# Substitutions in a nanobody against the Ascovirus 13 kDa GIY-YIG-like endonuclease

Target sequence: MADKNGWKLYMIQMVNGNIYTGASKDVERRFKMHCSGRGAKCLRGAQGLRLIWTSDETFTKSEALSLEYRLKRACDHHAKLIVSYCRPKDVRAFLSMTRKERSEMLKMKAAE

Starting nanobody, numbered sequentially along the chain: EVQLVESGGGLVQAGGSLRLSCVASGITIKNNDMAWYRQPPGNERDWVATILYTLLFYADSVKGRFTVSRDNAKNTLYLQMNSLEPEDTATYYCWDYVNDIWGQGTLVTVSS

Here is the predicted structure of the unmutated complex.
Amino acid sequence: MADKNGWKLYMIQMVNGNIYTGASKDVERRFKMHCSGRGAKCLRGAQGLRLIWTSDETFTKSEALSLEYRLKRACDHHAKLIVSYCRPKDVRAFLSMTRKERSEMLKMKAAE
Amino acid sequence: EVQLVESGGGLVQAGGSLRLSCVASGITIKNNDMAWYRQPPGNERDWVATILYTLLFYADSVKGRFTVSRDNAKNTLYLQMNSLEPEDTATYYCWDYVNDIWGQGTLVTVSS
Repeated sequence: MADKNGWKLYMIQMVNGNIYTGASKDVERRFKMHCSGRGAKCLRGAQGLRLIWTSDETFTKSEALSLEYRLKRACDHHAKLIVSYCRPKDVRAFLSMTRKERSEMLKMKAAE
Repeated sequence: EVQLVESGGGLVQAGGSLRLSCVASGITIKNNDMAWYRQPPGNERDWVATILYTLLFYADSVKGRFTVSRDNAKNTLYLQMNSLEPEDTATYYCWDYVNDIWGQGTLVTVSS
């Protein structure tokens, strides 16, 4: 297993509440690029960006980009808030959950 | 048959307050994941606030001015809106995440 498995998933919340999903080998550096306007087009000119989640898992580049795509397509705003709070250890498992399963996971996490 | 019915909208002067209600029938909303959204005239529906179990999340534009609460005995979700601004003018909708059910909305107009 190569040390190239250092990719992480992350989420940034904008002032309007919208949540941007990304993947990077260096999330802090990538976040600074977004804040300075050198990052993603949808974040350019935005002020008040908040980094609300970074995955604890690391991934290969291929895995991270695939999971980023699935998160963008399969998770609405509410699901992304659940991710930011619950910080699931297994992102793939989260993606396979129903709305009810995600809500139950949240309730269990909040009760700890 | 599951329904969410919003009420409490109306005309209010800038700086004023309103309390919106979202009464649920056909489901018990206790501990449910729910949210408030708003649609300003001619614009997309924007996220306002979310209650995840007992956790509260707010859009930065309303933080400190709006408060979500829930009365389980009345099966009702509330949005207390203080220090209202003309930019808060919108139709406000409540939403239940697990059932993916929206109310029909209640119009709030804030005059300058």

All structures and binding effects described here were computed rather than measured.

## 1. p.Tyr97Asp

In the nanobody's CDR3, Tyr97 lay against target His78, Ile82 and Arg99, with a backbone hydrogen bond to Arg99. Predicted affinity following p.Tyr97Asp turned out much lower. The mutant could not be placed reliably on the target, possibly because a charged group suited this partly hydrophobic site poorly.

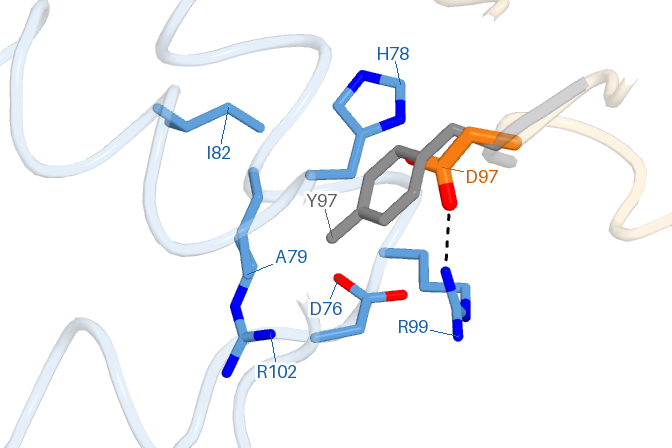
p.Tyr97Asp, with the old side chain in gray, the new in orange, and target residues including His78, Ile82 and Arg99 in blue. Only one of the repeated predictions is pictured each time, with dashes for its possible hydrogen bonds; the discussion ignores those that don't recur across predictions.

## 2. p.Tyr97Arg

The same tyrosine was replaced by a long, positively charged residue. The p.Tyr97Arg mutant showed reduced predicted binding. No dependable pose emerged, and the two results together suggested that the site disfavored charge of either sign.

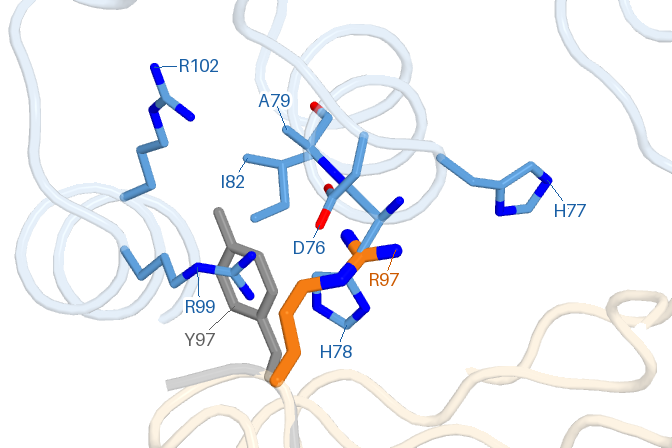
p.Tyr97Arg overlaid on the parent pose, near target His78, Ile82 and Arg99.

## 3. p.Asp33Glu and p.Tyr53Asp

Asp33 in CDR1 touched target His78 and hydrogen-bonded to Ser103, while Tyr53 in CDR2 rested on target Lys107 and Ala110. Against the parent sequence (the best design so far), p.Asp33Glu with p.Tyr53Asp was predicted to give a far poorer binder. The complex was uncertain, and neither substitution could be blamed individually.

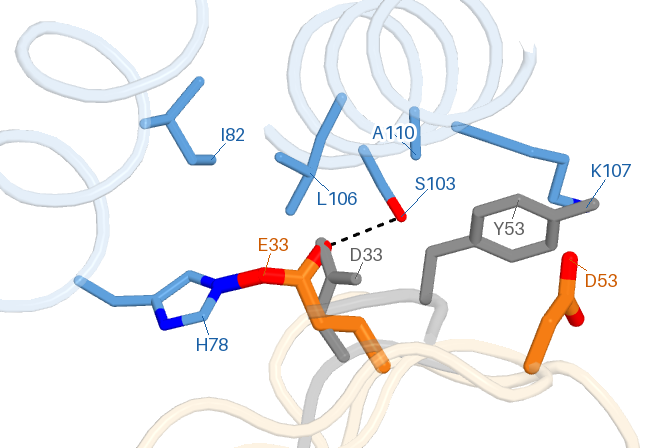
p.Asp33Glu and p.Tyr53Asp with target His78, Ser103, Lys107 and Ala110.

## 4. p.Asp100Gln

Asp100 in CDR3 formed a salt bridge with target Arg99. Applied to this binder, p.Asp100Gln was predicted to be roughly neutral, and it was not retained. Glutamine only grazed Arg99. Binder Trp95 also lost target His78, and binder Tyr97 lost target Ile82 and its backbone bond to Arg99. These losses did not explain the unchanged outcome.

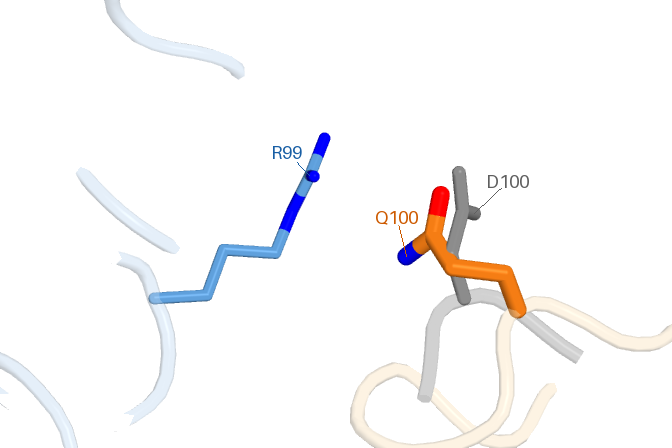
p.Asp100Gln beside target Arg99.

## 5. p.Tyr97Phe

The binder was changed by p.Tyr97Phe, removing the hydroxyl from the ring that met target His78, Ile82 and Arg99. What followed was a predicted enhancement of binding, and the mutant became the parent sequence. Phenylalanine kept all three neighbors, although the backbone bond disappeared and binder Trp47 left target Leu81. The hydroxyl may have been costly to bury.

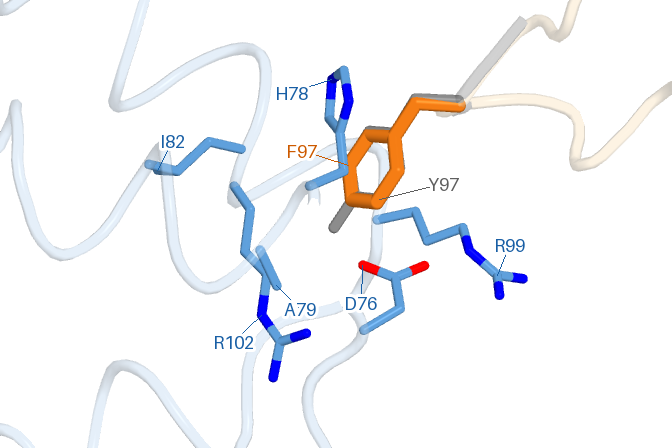
p.Tyr97Phe among target His78, Ile82 and Arg99.

## 6. p.Asp33Met and p.Thr50Ile

Binder Asp33 engaged target His78 and Ser103, and Thr50 in CDR2 touched target Leu81. Modelled affinity after p.Asp33Met and p.Thr50Ile was much lower. No reliable arrangement was found. Losing the hydrogen bond to Ser103 was a plausible cause, but the bulkier isoleucine could also have contributed.

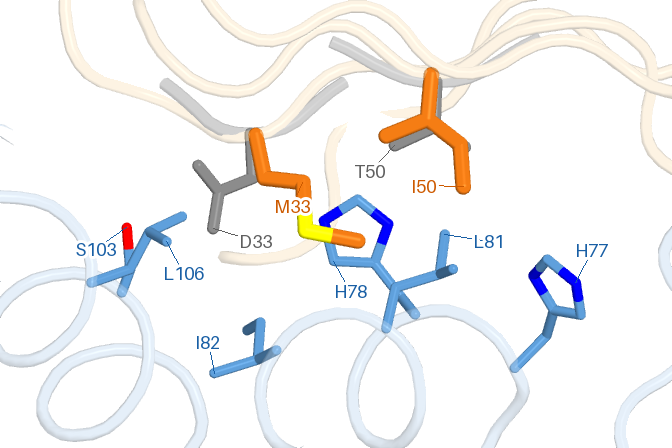
p.Asp33Met and p.Thr50Ile overlaid on the parent pose, with target His78, Leu81 and Ser103.

## 7. p.Asn31Ser and p.Tyr53Gly

Asn31 in CDR1 brushed target Lys107, whereas binder Tyr53 covered target Leu106, Lys107 and Ala110. The mutant carrying p.Asn31Ser and p.Tyr53Gly showed greatly reduced predicted binding. Its position was unresolved. Removing the ring from the target helix may have mattered, although that change was not isolated.

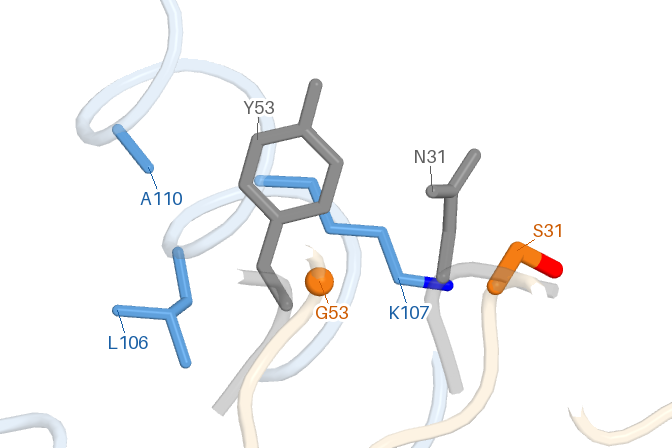
p.Tyr53Gly and p.Asn31Ser with target Leu106, Lys107 and Ala110.

## 8. p.Tyr53Leu and p.Asp100Asn

Here p.Tyr53Leu replaced the same ring with an aliphatic group, and p.Asp100Asn removed the charge paired with target Arg99. Relative to the parent sequence, they were predicted to leave a much poorer binder. Without a trustworthy pose, the contacts offered no explanation.

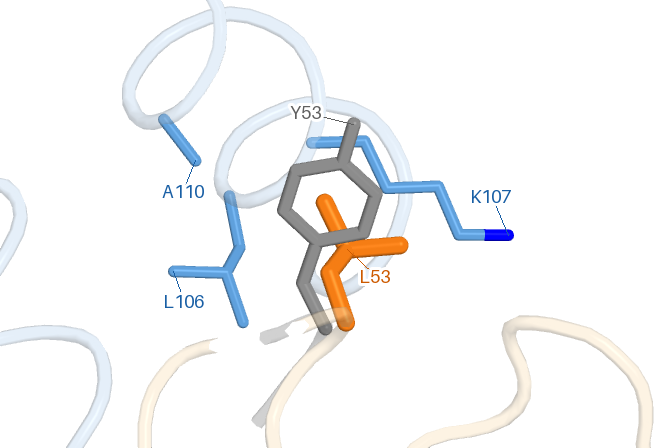
p.Tyr53Leu with target Leu106, Lys107 and Ala110.

## 9. p.Asp100Asn

Applied alone to the aspartate that bridged to target Arg99, p.Asp100Asn was predicted to be strongly detrimental. Asparagine still touched Arg99 without the salt bridge, and binder Asp33 gained a hydrogen bond to target His78. Because glutamine had been tolerated, loss of charge alone could not account for the decline.

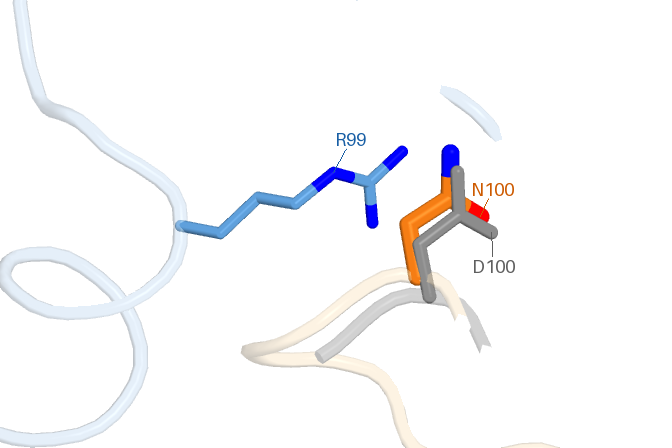
p.Asp100Asn beside target Arg99.

## 10. p.Asn31Gln and p.Phe57Leu

The binder received p.Asn31Gln, at a marginal contact with target Lys107, and p.Phe57Leu, where CDR2 met target Leu81. Predicted binding was enhanced, and both substitutions were carried forward.

Neither new residue held a steady contact. Binder Asp33 gained a hydrogen bond to target His78 and packing against Ser103, and binder Tyr37 bonded to target His77. Binder Thr50 and Leu52 left target Leu81, and Leu52 also left His78. The benefit may therefore have come from a shift in how the nanobody sat.

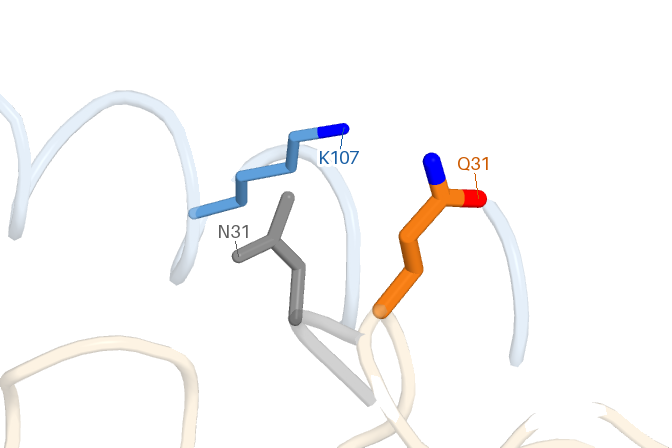
p.Asn31Gln near target Lys107.

## 11. p.Asp100Asn

In the new parent sequence, binder Asp100 still paired with target Arg99. Predicted affinity following p.Asp100Asn turned out essentially unchanged, and aspartate was kept. Asparagine again touched Arg99 without a salt bridge. Its cost apparently depended on the surrounding sequence in a way that this contact did not reveal.

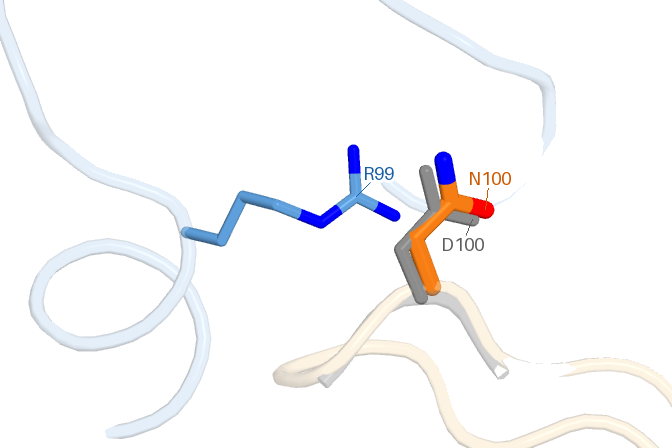
p.Asp100Asn with target Arg99.

## 12. p.Val98Tyr

Val98 in CDR3 made only glancing contact with target Arg99, Lys100 and Ser103. The p.Val98Tyr mutant showed sharply reduced binding in the prediction. Tyrosine lay against Lys100 and Ser103 and hydrogen-bonded to the latter, but binder Asp33 lost its packing there. CDR2 contacts shifted from target Leu106 and Lys107 toward His78 and Leu81, suggesting that the large ring disturbed the fit.

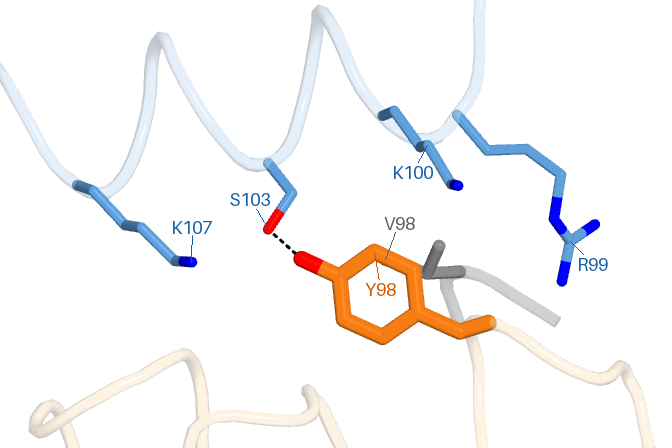
p.Val98Tyr with target Arg99, Lys100 and Ser103.

## 13. p.Asp33Gly

Binder Asp33 now hydrogen-bonded to both His78 and Ser103 of the target. Against the parent sequence, p.Asp33Gly was predicted to yield a far poorer binder. No convincing complex remained, consistent with the carboxylate anchoring the nanobody across two target helices.

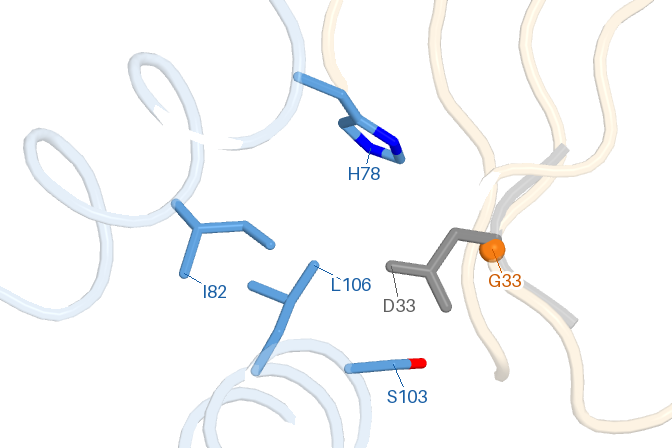
p.Asp33Gly with target His78, Ile82, Ser103 and Leu106.

## 14. p.Lys30Ser and p.Trp95Tyr

Lys30 in CDR1 had no stable target contact, while Trp95 in CDR3 leaned on target Asp76 and His78. Together, p.Lys30Ser and p.Trp95Tyr were predicted to be beneficial, and both entered the parent sequence. Ser30 remained unengaged, Tyr95 hydrogen-bonded to target Asp76 and Arg99, and binder Phe97 lost a contact with target Ser103. The new bonds offered a plausible reason, but neither substitution was tested alone.

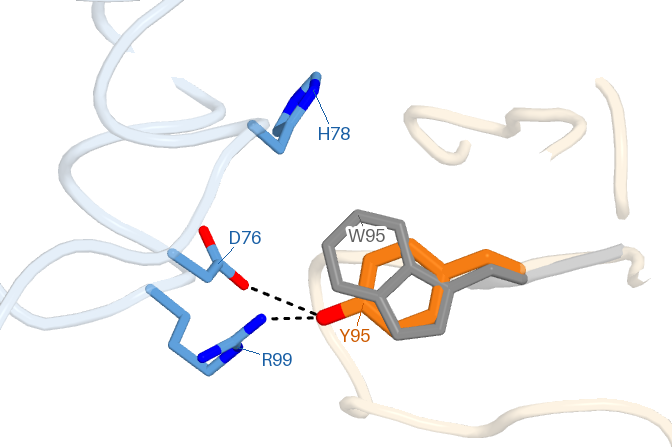
p.Trp95Tyr with target Asp76, His78 and Arg99.

## 15. p.Leu55Met and p.Phe97Gln

The binder was changed by p.Leu55Met and p.Phe97Gln. Leu55 in CDR2 had spanned target Tyr85, Leu106 and Ala110, and Phe97 had met target Asp76, His78, Ile82 and Arg99. A large predicted impairment followed. Methionine retained only Tyr85, glutamine kept His78 and a backbone bond to Arg99, and binder Tyr37 lost target His77. Reduced packing at either site might have been responsible.

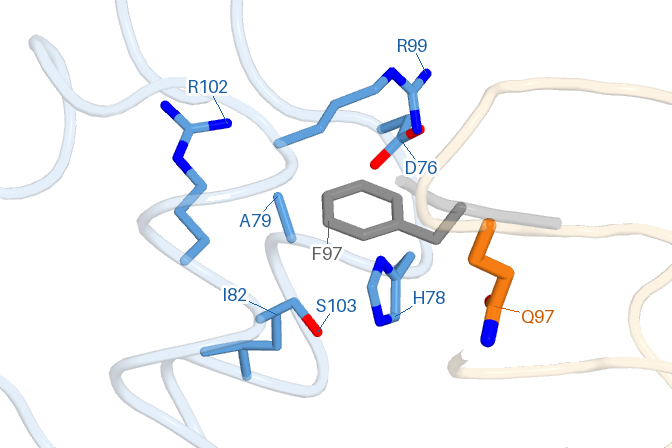
p.Phe97Gln among target Asp76, His78, Ile82 and Arg99.

## 16. p.Asp33Glu and p.Tyr53Thr

Binder Asp33 linked target His78 and Ser103, and binder Tyr53 lay along target Lys107. Computed affinity after p.Asp33Glu and p.Tyr53Thr was much lower. The binding mode was undefined. Glutamate may have been too long to preserve the hydrogen bonds, although loss of the tyrosine confounded that reading.

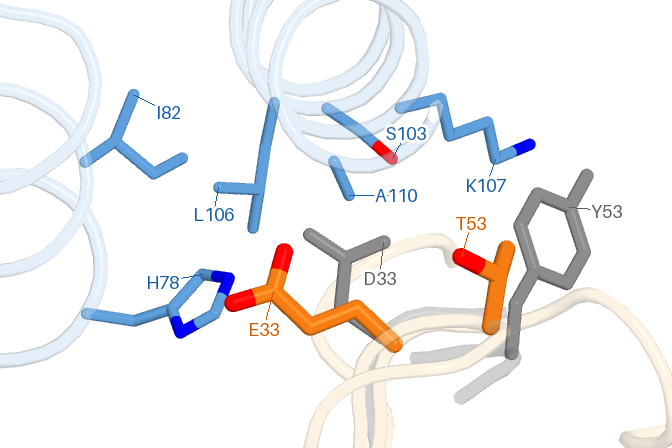
p.Asp33Glu and p.Tyr53Thr overlaid on the parent pose, with target His78, Ser103 and Lys107.

## 17. p.Phe97Asn

Binder Phe97 contacted target Asp76, His78, Ile82 and Arg99. The p.Phe97Asn mutant showed improved predicted binding and became the parent sequence. Asparagine kept only His78 and the backbone bond to Arg99, and binder Tyr37 lost target His77. However, binder Leu57 reached target Leu81 and Tyr85, and binder Val98 settled against target Lys100. A small, neutral residue may have allowed a closer fit elsewhere.

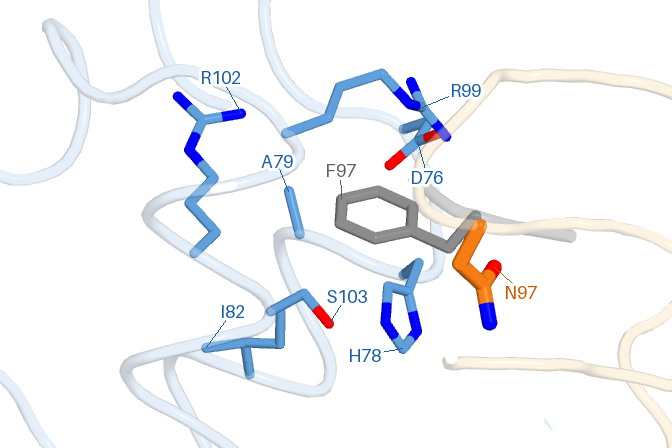
p.Phe97Asn among target Asp76, His78, Ile82 and Arg99.

## 18. p.Asp33Leu

The substitution p.Asp33Leu put a nonpolar side chain of similar shape where aspartate bonded to target His78 and Ser103. It was predicted to leave a far poorer binder than the parent sequence. Leucine touched target His78 and Leu106 but formed neither bond. Binder Tyr37 and Thr50 bonded to His78 instead, while binder Leu57 lost target Leu81 and binder Asn97 lost its backbone bond. The replacement contacts apparently could not compensate.

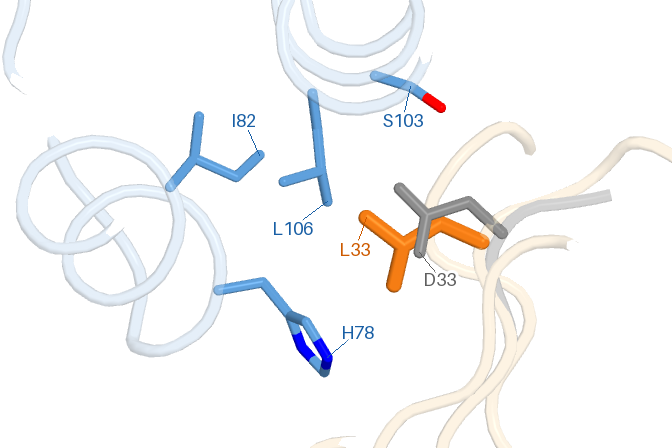
p.Asp33Leu with target His78, Ser103 and Leu106.

## 19. p.Tyr53Gly and p.Val98Glu

Binder Tyr53 touched and hydrogen-bonded to target Lys107, and binder Val98 adjoined target Lys100. Applied together, p.Tyr53Gly and p.Val98Glu were predicted to be detrimental. Glycine made no lasting contact, and glutamate met target Ser103 without forming a salt bridge. Losing either lysine contact could have contributed.

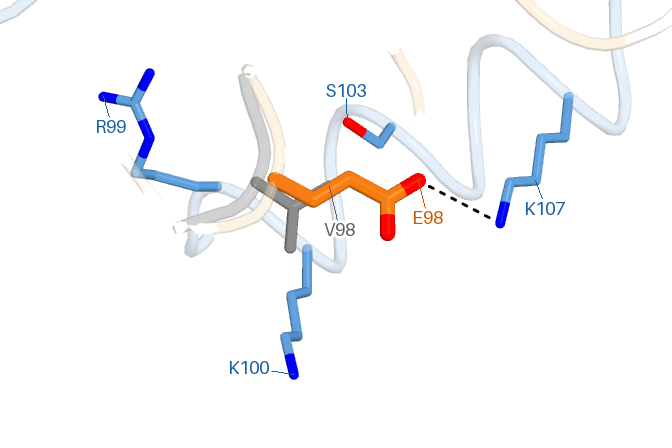
p.Val98Glu with target Arg99, Lys100, Ser103 and Lys107.

## The resulting design and the target's preferences

The best design was mutant 17, which differed from the start by p.Lys30Ser, p.Asn31Gln, p.Phe57Leu, p.Trp95Tyr and p.Tyr97Asn. It was predicted to bind far better than the starting nanobody, through a confidently modelled interface.

Final sequence: EVQLVESGGGLVQAGGSLRLSCVASGITISQNDMAWYRQPPGNERDWVATILYTLLLYADSVKGRFTVSRDNAKNTLYLQMNSLEPEDTATYYCYDNVNDIWGQGTLVTVSS

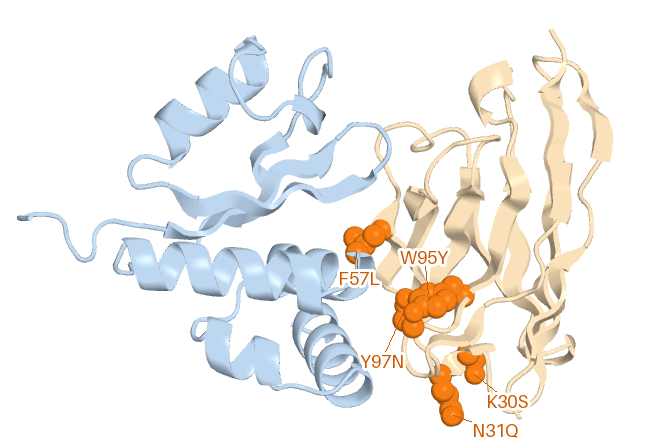
The final complex, with the target in pale blue, the binder in pale orange and side chains differing from the start as orange spheres.

The predictions most clearly favored aspartate at binder position 33, hydrogen-bonded to target His78 and Ser103. Around it, binder Trp47, Leu52, Leu55 and Leu57 supplied hydrophobic cover for target Leu81, Tyr85, Leu106 and Ala110. Binder Tyr53, against target Lys107, appeared worth keeping, although it was only ever replaced alongside another residue. Framework Asp46, Asp60 and Ser61 added polar contacts around target Val15, Asn18 and Arg50, but were not varied.

In CDR3, the predictions favored an uncharged residue at 97, preferably asparagine, in a design with a hydrogen-bonding tyrosine at 95 and a compact valine at 98. Aspartate was the safest choice at 100, although its salt bridge was not always needed. The changes to avoid, according to the models, were replacing Asp33, placing a charge at 97 and introducing a bulky tyrosine at 98.